# Reshaping a Minibinder Against a PhnB-like Protein

The target was a PhnB-like domain-containing protein from Burkholderiales, and the sequence used may represent a single domain of it.

Target sequence: MPVLDPYLFFDNNASEAMHFYARTLGGKIEFEQKVKGSPGWESMPPEVAEQAMHIAMSLGDRRLMASDSCGQPFNGRRGVSLSLSYTDLAEARRHFDALADGGKVIMPLGETFWAEAFGMLEDKFGTAWMINGGQKAV

The site combined β-strands bearing aromatic and methionine side chains with two flanking stretches, one running from S38 to M44 and the other from S69 to Q72. Facing it was a 74-residue minibinder that presented three strands and a helix.

Starting binder: SKYDIQPIEFNENGYLRALVRSKKDGKEVAVGFDTKKDSKERIKKISKQAAEVLGDPELAEVLREKILRLLGLN

Structure prediction before any mutation:
């Protein structure tokens, strides 16, 4: 059975974003490597030295991974959202509100026909999230 | 094989980024290459430095060979 873990690219703020996700969602940063000190980094532009070469956060049995562009073109993220599912509606509300701080609420967290609580947001780092709490059984 | 190589980026400019993981202890290092411009000598240096980070100097030659094959520089 394959394992599916998301990989995100950021524009010079992957470390800030990933540490924010770890604090907010109760994850743990398991690996963090900057461009500075990476194999071959001396020939890279000096302005990218503090950018993230690779970061991995554990969240339950899943991983969220990320890196910065490191001098490569960055075109943003489109057509992708990360979905978080909760049995604890208070936790879903807390995480929704924290992730949305400084970002955009696309759909306020509220009841739907499939969930006690559902909402959509784009956080301040450009990551799109869906919060799905108290899902009605299928 | 003593390691896994997981490509994590290959963009339109030919930049390749990969995660190298030792199967022995799970230690990891990320590496990046310009597949259009990097010389065989730079690839050798990167492979050696990655092997040092992973604590396995024998990895350097295996890494170099796999990277060169991936880049079509036989």
């Amino acid at each position: 059975m394959p394992v599916l873990d998301p990989y995100l690219f950021f524009d010079n703020n992957a470390s800030e974003a990933m540490h924010f996700y770890a604090r907010t969602l109760g994850g743990k940063i398991e690996f963090e490597q900057k461009v500075k000190g990476s194999p071959g980094w001396e020939s890279m532009p000096p302005e990218v030295a503090e950018q993230a070469m690779h970061i991995a956060m554990s969240l339950g049995d899943r991983r969220l991974m990320a890196s910065d562009s490191c001098g490569q073109p960055f075109n943003g993220r489109r057509g992708v959202s990360l979905s978080l599912s909760y049995t604890d509606l208070a936790e879903a509300r807390r995480h929704f509100d924290a992730l949305a701080d400084g970002g955009k609420v696309i759909m306020p967290l509220g009841e739907t026909f499939w969930a006690e609580a559902f909402g959509m947001l784009e956080d301040k780092f450009g990551t799109a999230w869906m919060i799905n709490g108290g899902q009605k059984a299928v | 094989s003593k390691y896994d190589i997981q490509p994590i980026e290959f963009n339109e400019n030919g930049y390749l980024r990969a995660l190298v993981r030792s199967k022995k202890d799970g230690k990891e290092v990320a590496v990046g290459f310009d597949t259009k411009k990097d010389s065989k000598e730079r690839i050798k240096k990167i492979s050696k430095q990655a092997a040092e980070v992973l604590g396995d100097p024998e990895l350097a030659e295996v890494l170099r060979e796999k990277i060169l094959r991936l880049l079509g520089l036989n």

All structures and binding effects described here came from computation, and none was measured. At each step, one or two replacements were made in the incumbent, the best design up to that point, and the result was compared with it.

## The third strand and the helix near target P39

The first step made two replacements, G to Y at position 32 and A to S at position 50. Binder G32 only grazed target M53, while A50 rested against target P39. The modelled interaction became much stronger, and this design became the incumbent.

Y32 formed a backbone-to-backbone hydrogen bond with target P39 and lay against G40, S43 and M44, whereas S50 hardly reached P39. Binder Y15 also gained packing and a hydrogen bond at target C70. The tyrosine probably filled space that glycine had left empty, although neither replacement was tested alone.

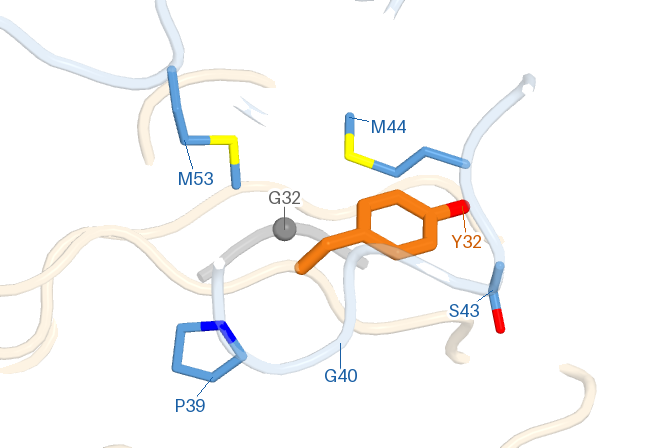
G to Y at binder position 32 near target P39, G40, S43, M44 and M53, with the old side chain gray, the new one orange and target residues blue. Each close-up shows one of several predicted models, with close polar atoms joined by dashes; the text counts only contacts that most of the models share.

## The second strand and the helix

Next came R to A at position 21, where the binder's arginine sat close to the like charge of target R63. Computed binding fell sharply, and no reliable bound arrangement emerged. Removing an apparent repulsion might have been expected to help, so the contacts did not explain the result. The arginine may have supported the binder's own strands.

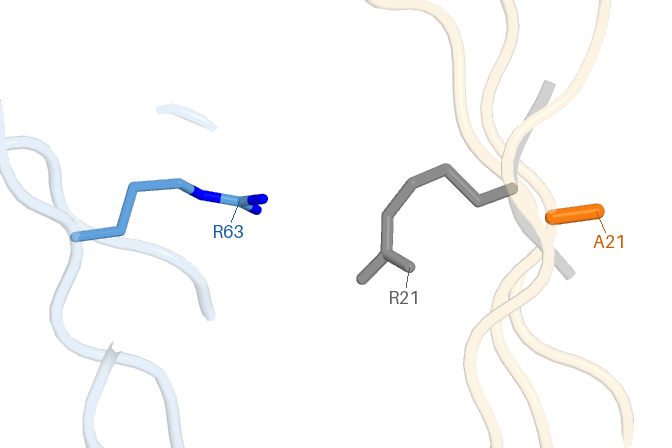
R to A at binder position 21, shown with target R63.

The following step paired L to V at position 19 with Q to A at position 49. Binder L19 leaned on target H54, and Q49 touched target P39 while hydrogen-bonding to the backbone of G37. The pair produced a large predicted loss.

V19 and A49 still reached H54 and P39, respectively, but the G37 bond disappeared, as did bonds from binder N11 and Y15 to target Q72 and C70. Shortening both side chains may have loosened the fit, with the share of each unknown.

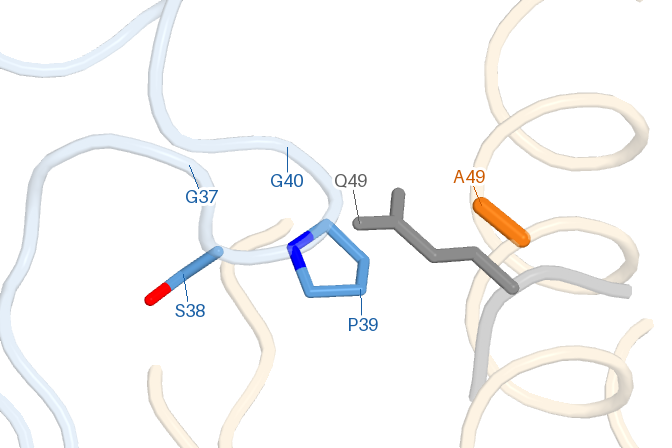
Q to A at binder position 49, beside target G37, S38, P39 and G40.

Position 17 was then changed from R to K. The binder's arginine packed against target M53 and C70, and it hydrogen-bonded to S67 and to the backbones of M53 and D68. The replacement was predicted to be strongly deleterious.

Lysine kept the M53 and S67 contacts but missed D68 and C70, and binder Y15 lost its hold on C70 too. Positive charge alone was apparently insufficient. Arginine's flat guanidinium group can donate hydrogen bonds in several directions over a wider span than lysine's amine.

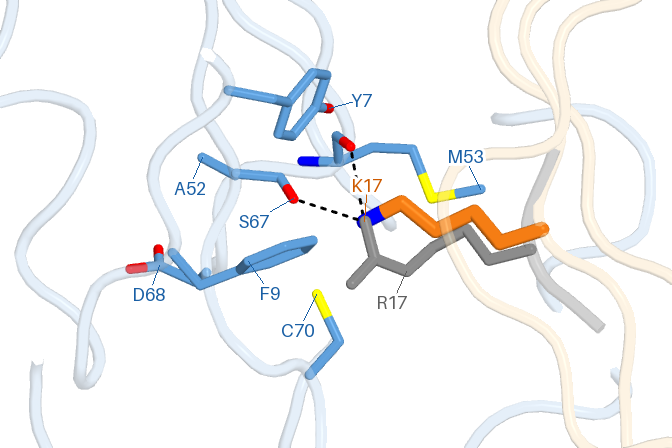
R to K at binder position 17, with nearby target residues including M53, S67, D68 and C70.

Another step combined R to K at position 17 with Q to M at position 49, altering both that arginine network and the glutamine that met target G37 and P39. The modelled interaction was far weaker, and the binder had no dependable placement on the target. Because lysine alone had already brought a large predicted loss, little could be inferred about methionine.

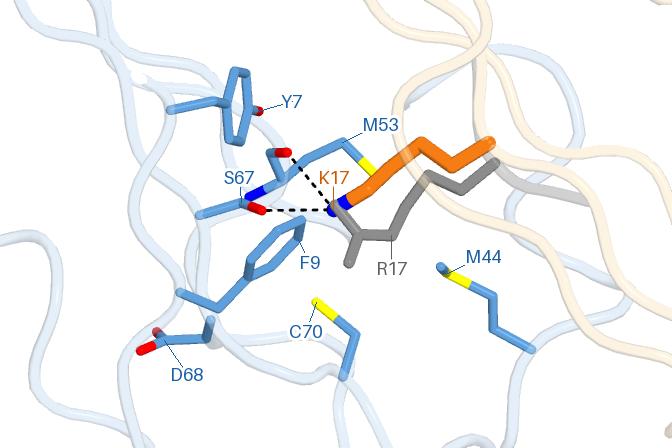
R to K at binder position 17 in the paired replacement, with target residues including M44, M53, S67, D68 and C70.

With R to H at position 17, a compact ring took the place of the chain that linked target M53, S67, D68 and C70. Computed binding went down steeply. Histidine retained only its packing and backbone bond with M53, and binder N11 and Y15 lost hydrogen bonds as well. It was probably too short to span the arginine's partners.

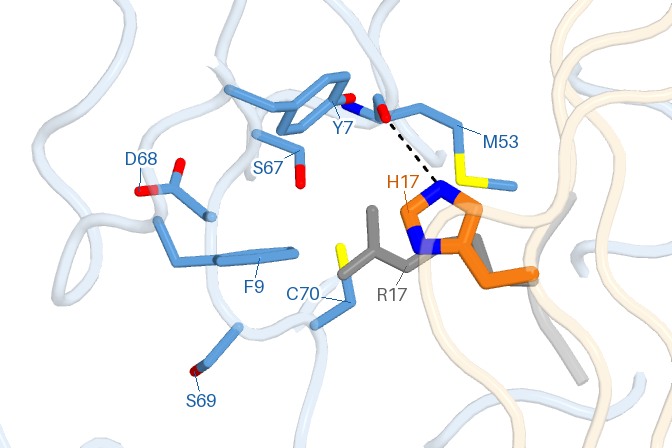
R to H at binder position 17, among target residues including M53, S67, D68, S69 and C70.

## The first strand and the helix

The next replacement was E to D at position 9, where the incumbent's glutamate lay against target Q72. It was predicted to be beneficial, and the design became the incumbent.

D9 touched both F9 and Q72 of the target. Binder F10 gained a backbone hydrogen bond to Q72, N11 packed against the same residue, and R17 reached target M44, although binder E28 lost contact with target H54. With the charge unchanged, the shorter side chain plausibly let the first strand settle closer to Q72.

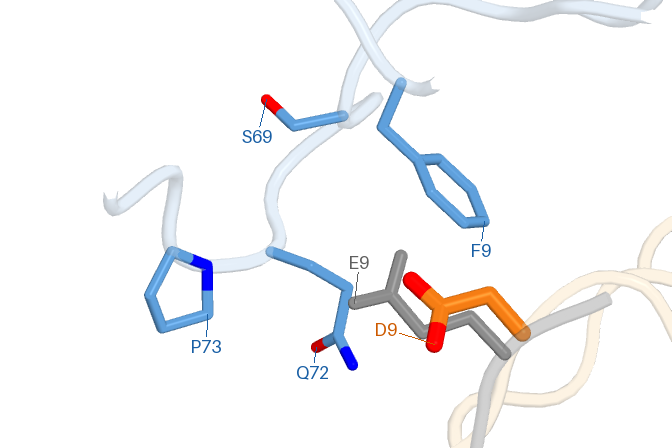
E to D at binder position 9, facing target F9, S69, Q72 and P73.

In the helix, S to M at position 50 enlarged a residue that only brushed target P39. A large predicted loss followed. Methionine made no closer contact with P39, and despite some new contacts elsewhere, the first strand lost its packing on target F9 and hydrogen bonds to Q72. The extra bulk may have shifted the binder on the site.

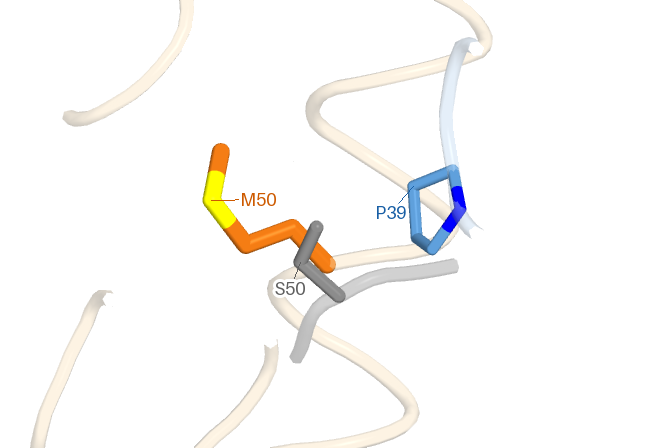
S to M at binder position 50, next to target P39.

The subsequent step introduced Q to R at position 49 and E to K at position 65. Binder Q49 contacted target P39 and the G37 backbone, while E65, in the second helix, had no lasting contact with the target. The modelled interaction got weaker.

R49 stayed on P39 without the G37 bond, K65 made no steady contact, and the first strand again lost contacts with target F9 and Q72. Either the missing bond or the added positive charge could have contributed.

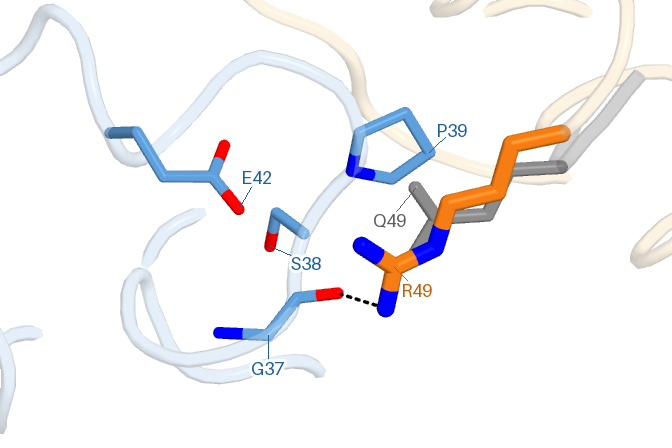
Q to R at binder position 49, near target G37, S38, P39 and E42.

## The strands and their surroundings

At position 34, D was replaced by H. This third-strand aspartate had no persistent partner on the target. The change was predicted to be neutral, and the incumbent was retained. Histidine likewise found no partner, which probably explained the tolerance, although binder E28 regained a hydrogen bond to target H54.

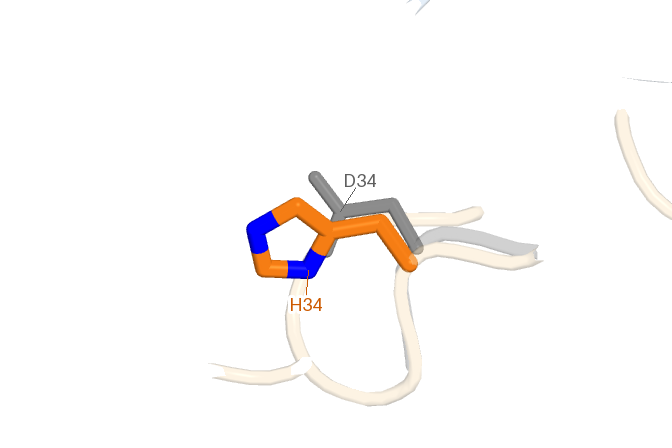
D to H at binder position 34, with no target residue near enough to draw.

Two replacements followed, F to S at position 10 and A to V at position 18. Binder F10 bonded to target Q72 through its backbone, and A18 made no regular target contact. Computed binding went up, and both were carried forward in the new incumbent.

S10 preserved the backbone bond, and V18 remained out of contact. Elsewhere, binder E28 gained contacts with target F31 and H54, and A30 packed on H54. Valine suits β-strands and may have steadied the sheet, but the effect appeared indirect and could not be assigned to either replacement.

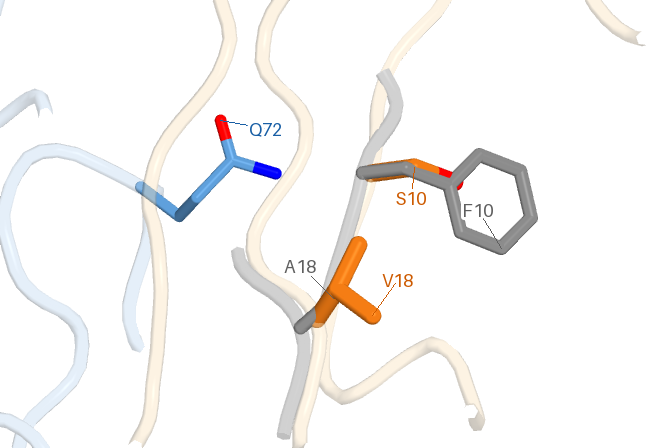
F to S at position 10 and A to V at position 18 of the binder, with target Q72.

## The loop and helix facing target P39 and S43

The next step joined D to N at position 38 with Q to R at position 49. Binder D38 barely reached target S43, and Q49 in this incumbent touched only target P39. Computed binding was essentially unchanged, so neither was kept.

N38 hydrogen-bonded to S43, and R49 stayed on P39. However, binder R42 lost its own bond to S43, and some packing at target Q72 and C70 disappeared. The new bond may simply have substituted for an old one.

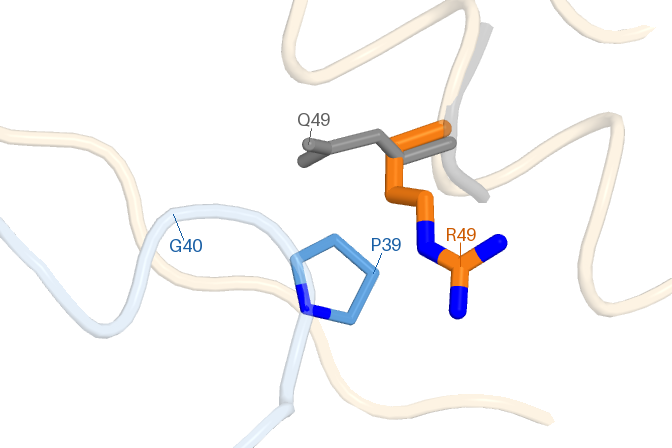
Q to R at binder position 49 in the paired replacement, with target P39 and G40.

Q to R at position 49 was then tried alone, again replacing the glutamine against target P39. It was predicted to be harmless but offered no gain, and the incumbent stood. Arginine kept that contact, presumably through its flexible stem, while binder D9 lost packing on target Q72. This cast some suspicion on K65 in the earlier pairing, although the incumbent had changed since then.

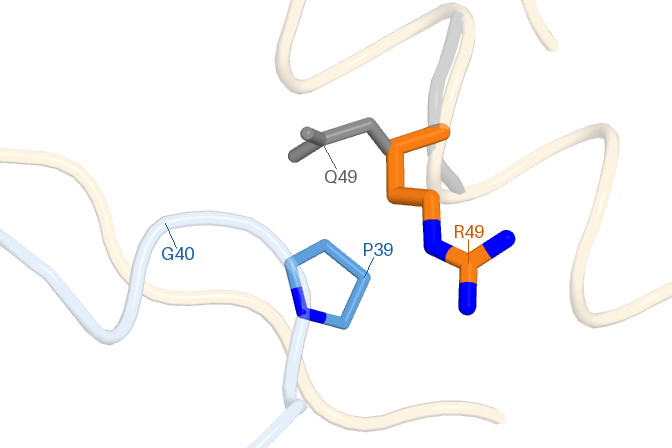
Q to R alone at binder position 49, with target P39 and G40.

## Across the sheet and helix

A further step made Y to G at position 15 and D to T at position 25. Binder Y15 packed on target M44, C70 and Q72 and hydrogen-bonded to the backbones of S69 and C70, whereas D25 lay in a loop without steady contact. The result was a predicted loss.

Neither new residue engaged the target, and binder D9 and N11 also lost contacts. Removal of the tyrosine's ring and hydroxyl was the likelier cause, though it was not isolated.

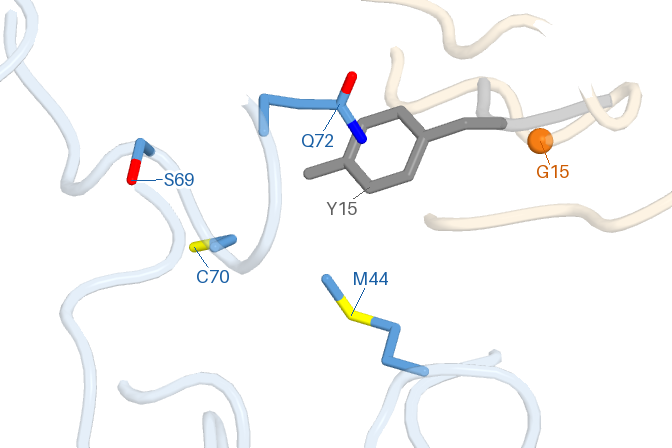
Y to G at binder position 15, with target M44, S69, C70 and Q72.

R to W at position 17 was next combined with Q to M at position 49. Binder R17 held its hydrogen bonds to target M53, S67 and D68, and Q49 rested on target P39. Computed binding dropped greatly.

Tryptophan packed against target F9, M53, S67 and C70 but made none of those bonds. M49 kept P39, while the first strand lost contacts with Q72. As with lysine and histidine, an incomplete polar network was a likely cause, though methionine may have contributed.

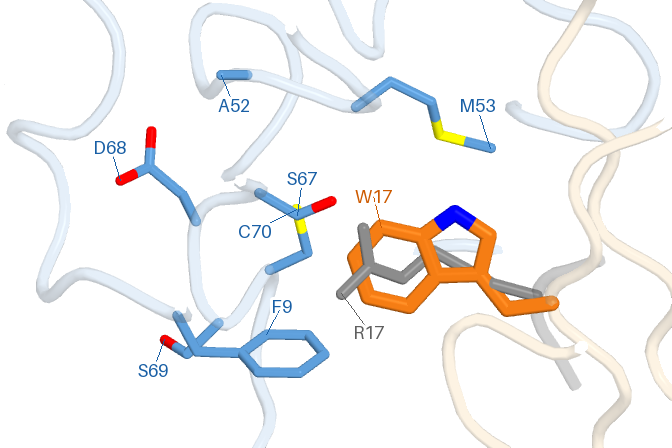
R to W at binder position 17, surrounded by target residues including F9, M53, S67, D68 and C70.

Q to F at position 49 placed an aromatic ring where glutamine had met target P39. This was predicted to be very harmful. Phenylalanine still touched P39, but binder D9, S10 and N11 lost contacts with target Q72. Aromatic rings often pack well on proline, yet this rigid one may have displaced the binder in a way that flexible glutamine and arginine avoided.

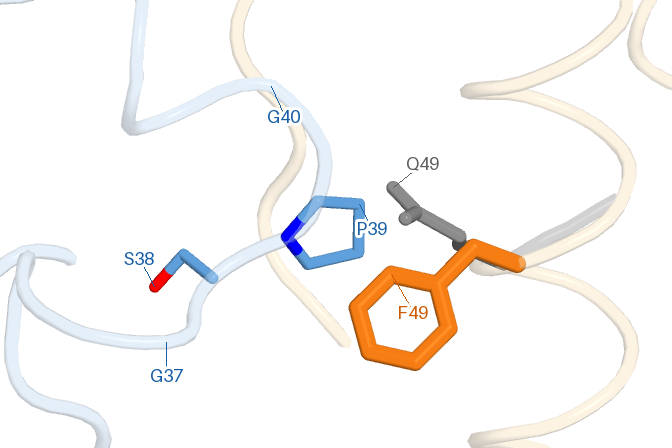
Q to F at binder position 49, beside target G37, S38, P39 and G40.

Two binder tyrosines were then replaced together, Y to H at position 15 and Y to E at position 32. Y15 engaged target M44, S69, C70 and Q72, and Y32 engaged target P39, G40, S43 and M44. The modelled interaction weakened greatly.

H15 retained only Q72, while E32 touched M44 and M53 without the backbone bond to P39. Hydrogen bonds gained elsewhere did not compensate. Histidine probably lacked the reach, and a carboxylate was probably ill suited to lie between methionines, but their effects could not be separated.

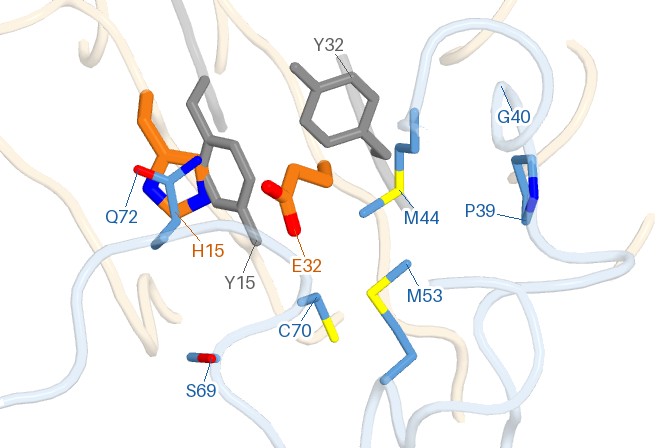
Y to E at position 32 and Y to H at position 15 of the binder, with target P39, G40, M44, M53, S69, C70 and Q72.

Another pair comprised E to S at position 28 and I to A at position 46. Binder E28 packed on target F31 and H54, hydrogen-bonded to H54 and formed a salt bridge with R63, while I46 covered target P39 and G40. Together they were predicted to be deleterious.

S28 kept only F31, and A46 scarcely reached its former partners. Binder R42 also lost a salt bridge with target E42. Both the lost charge pairing and the thinner hydrophobic cover could have mattered.

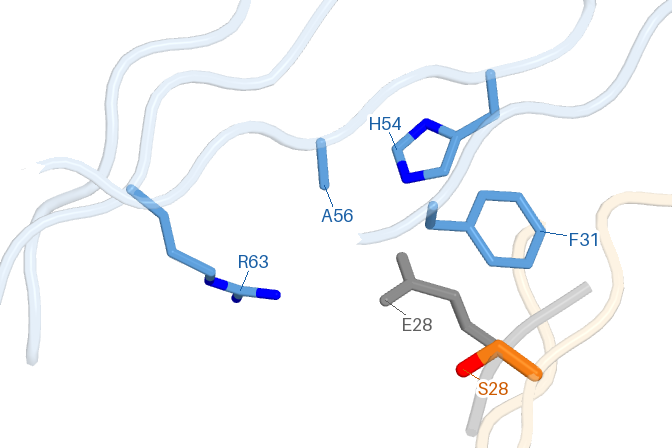
E to S at binder position 28, with target F31, H54, A56 and R63.

## The interface as a whole

The best design overall was the incumbent established by the replacements at positions 10 and 18. It carried D9, S10, V18, Y32 and S50, had a confidently modelled interface, and was predicted to bind far more strongly than the starting design.

Final binder: SKYDIQPIDSNENGYLRVLVRSKKDGKEVAVYFDTKKDSKERIKKISKQSAEVLGDPELAEVLREKILRLLGLN

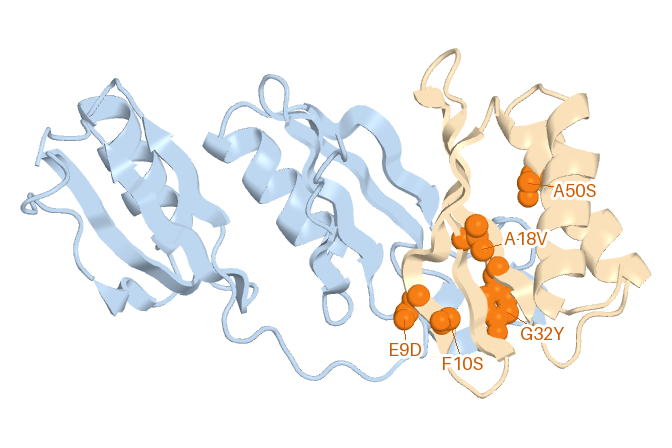
The final complex, with the target pale blue, the binder pale orange and side chains that differ from the start as orange spheres.

The predictions favored an arginine at binder position 17, bridging target M53, S67 and D68, which neither lysine nor histidine could replace. They favored tyrosines at positions 15 and 32, lying against target M44 and bonding to nearby backbone, although the evidence for each came from paired replacements. A short acidic residue at position 9 appeared to help the first strand meet target Q72, and loss of contacts there accompanied many predicted losses.

On similarly paired evidence, the predictions supported keeping binder L19 against target H54, E28 between target H54 and R63, and I46 over target P39 and G40. Near P39, they favored a flexible polar side chain at position 49 and a small one at position 50. The changes they argued against included phenylalanine at 49, methionine at 50, and trimming binder R21 to alanine merely because it sat near a like charge.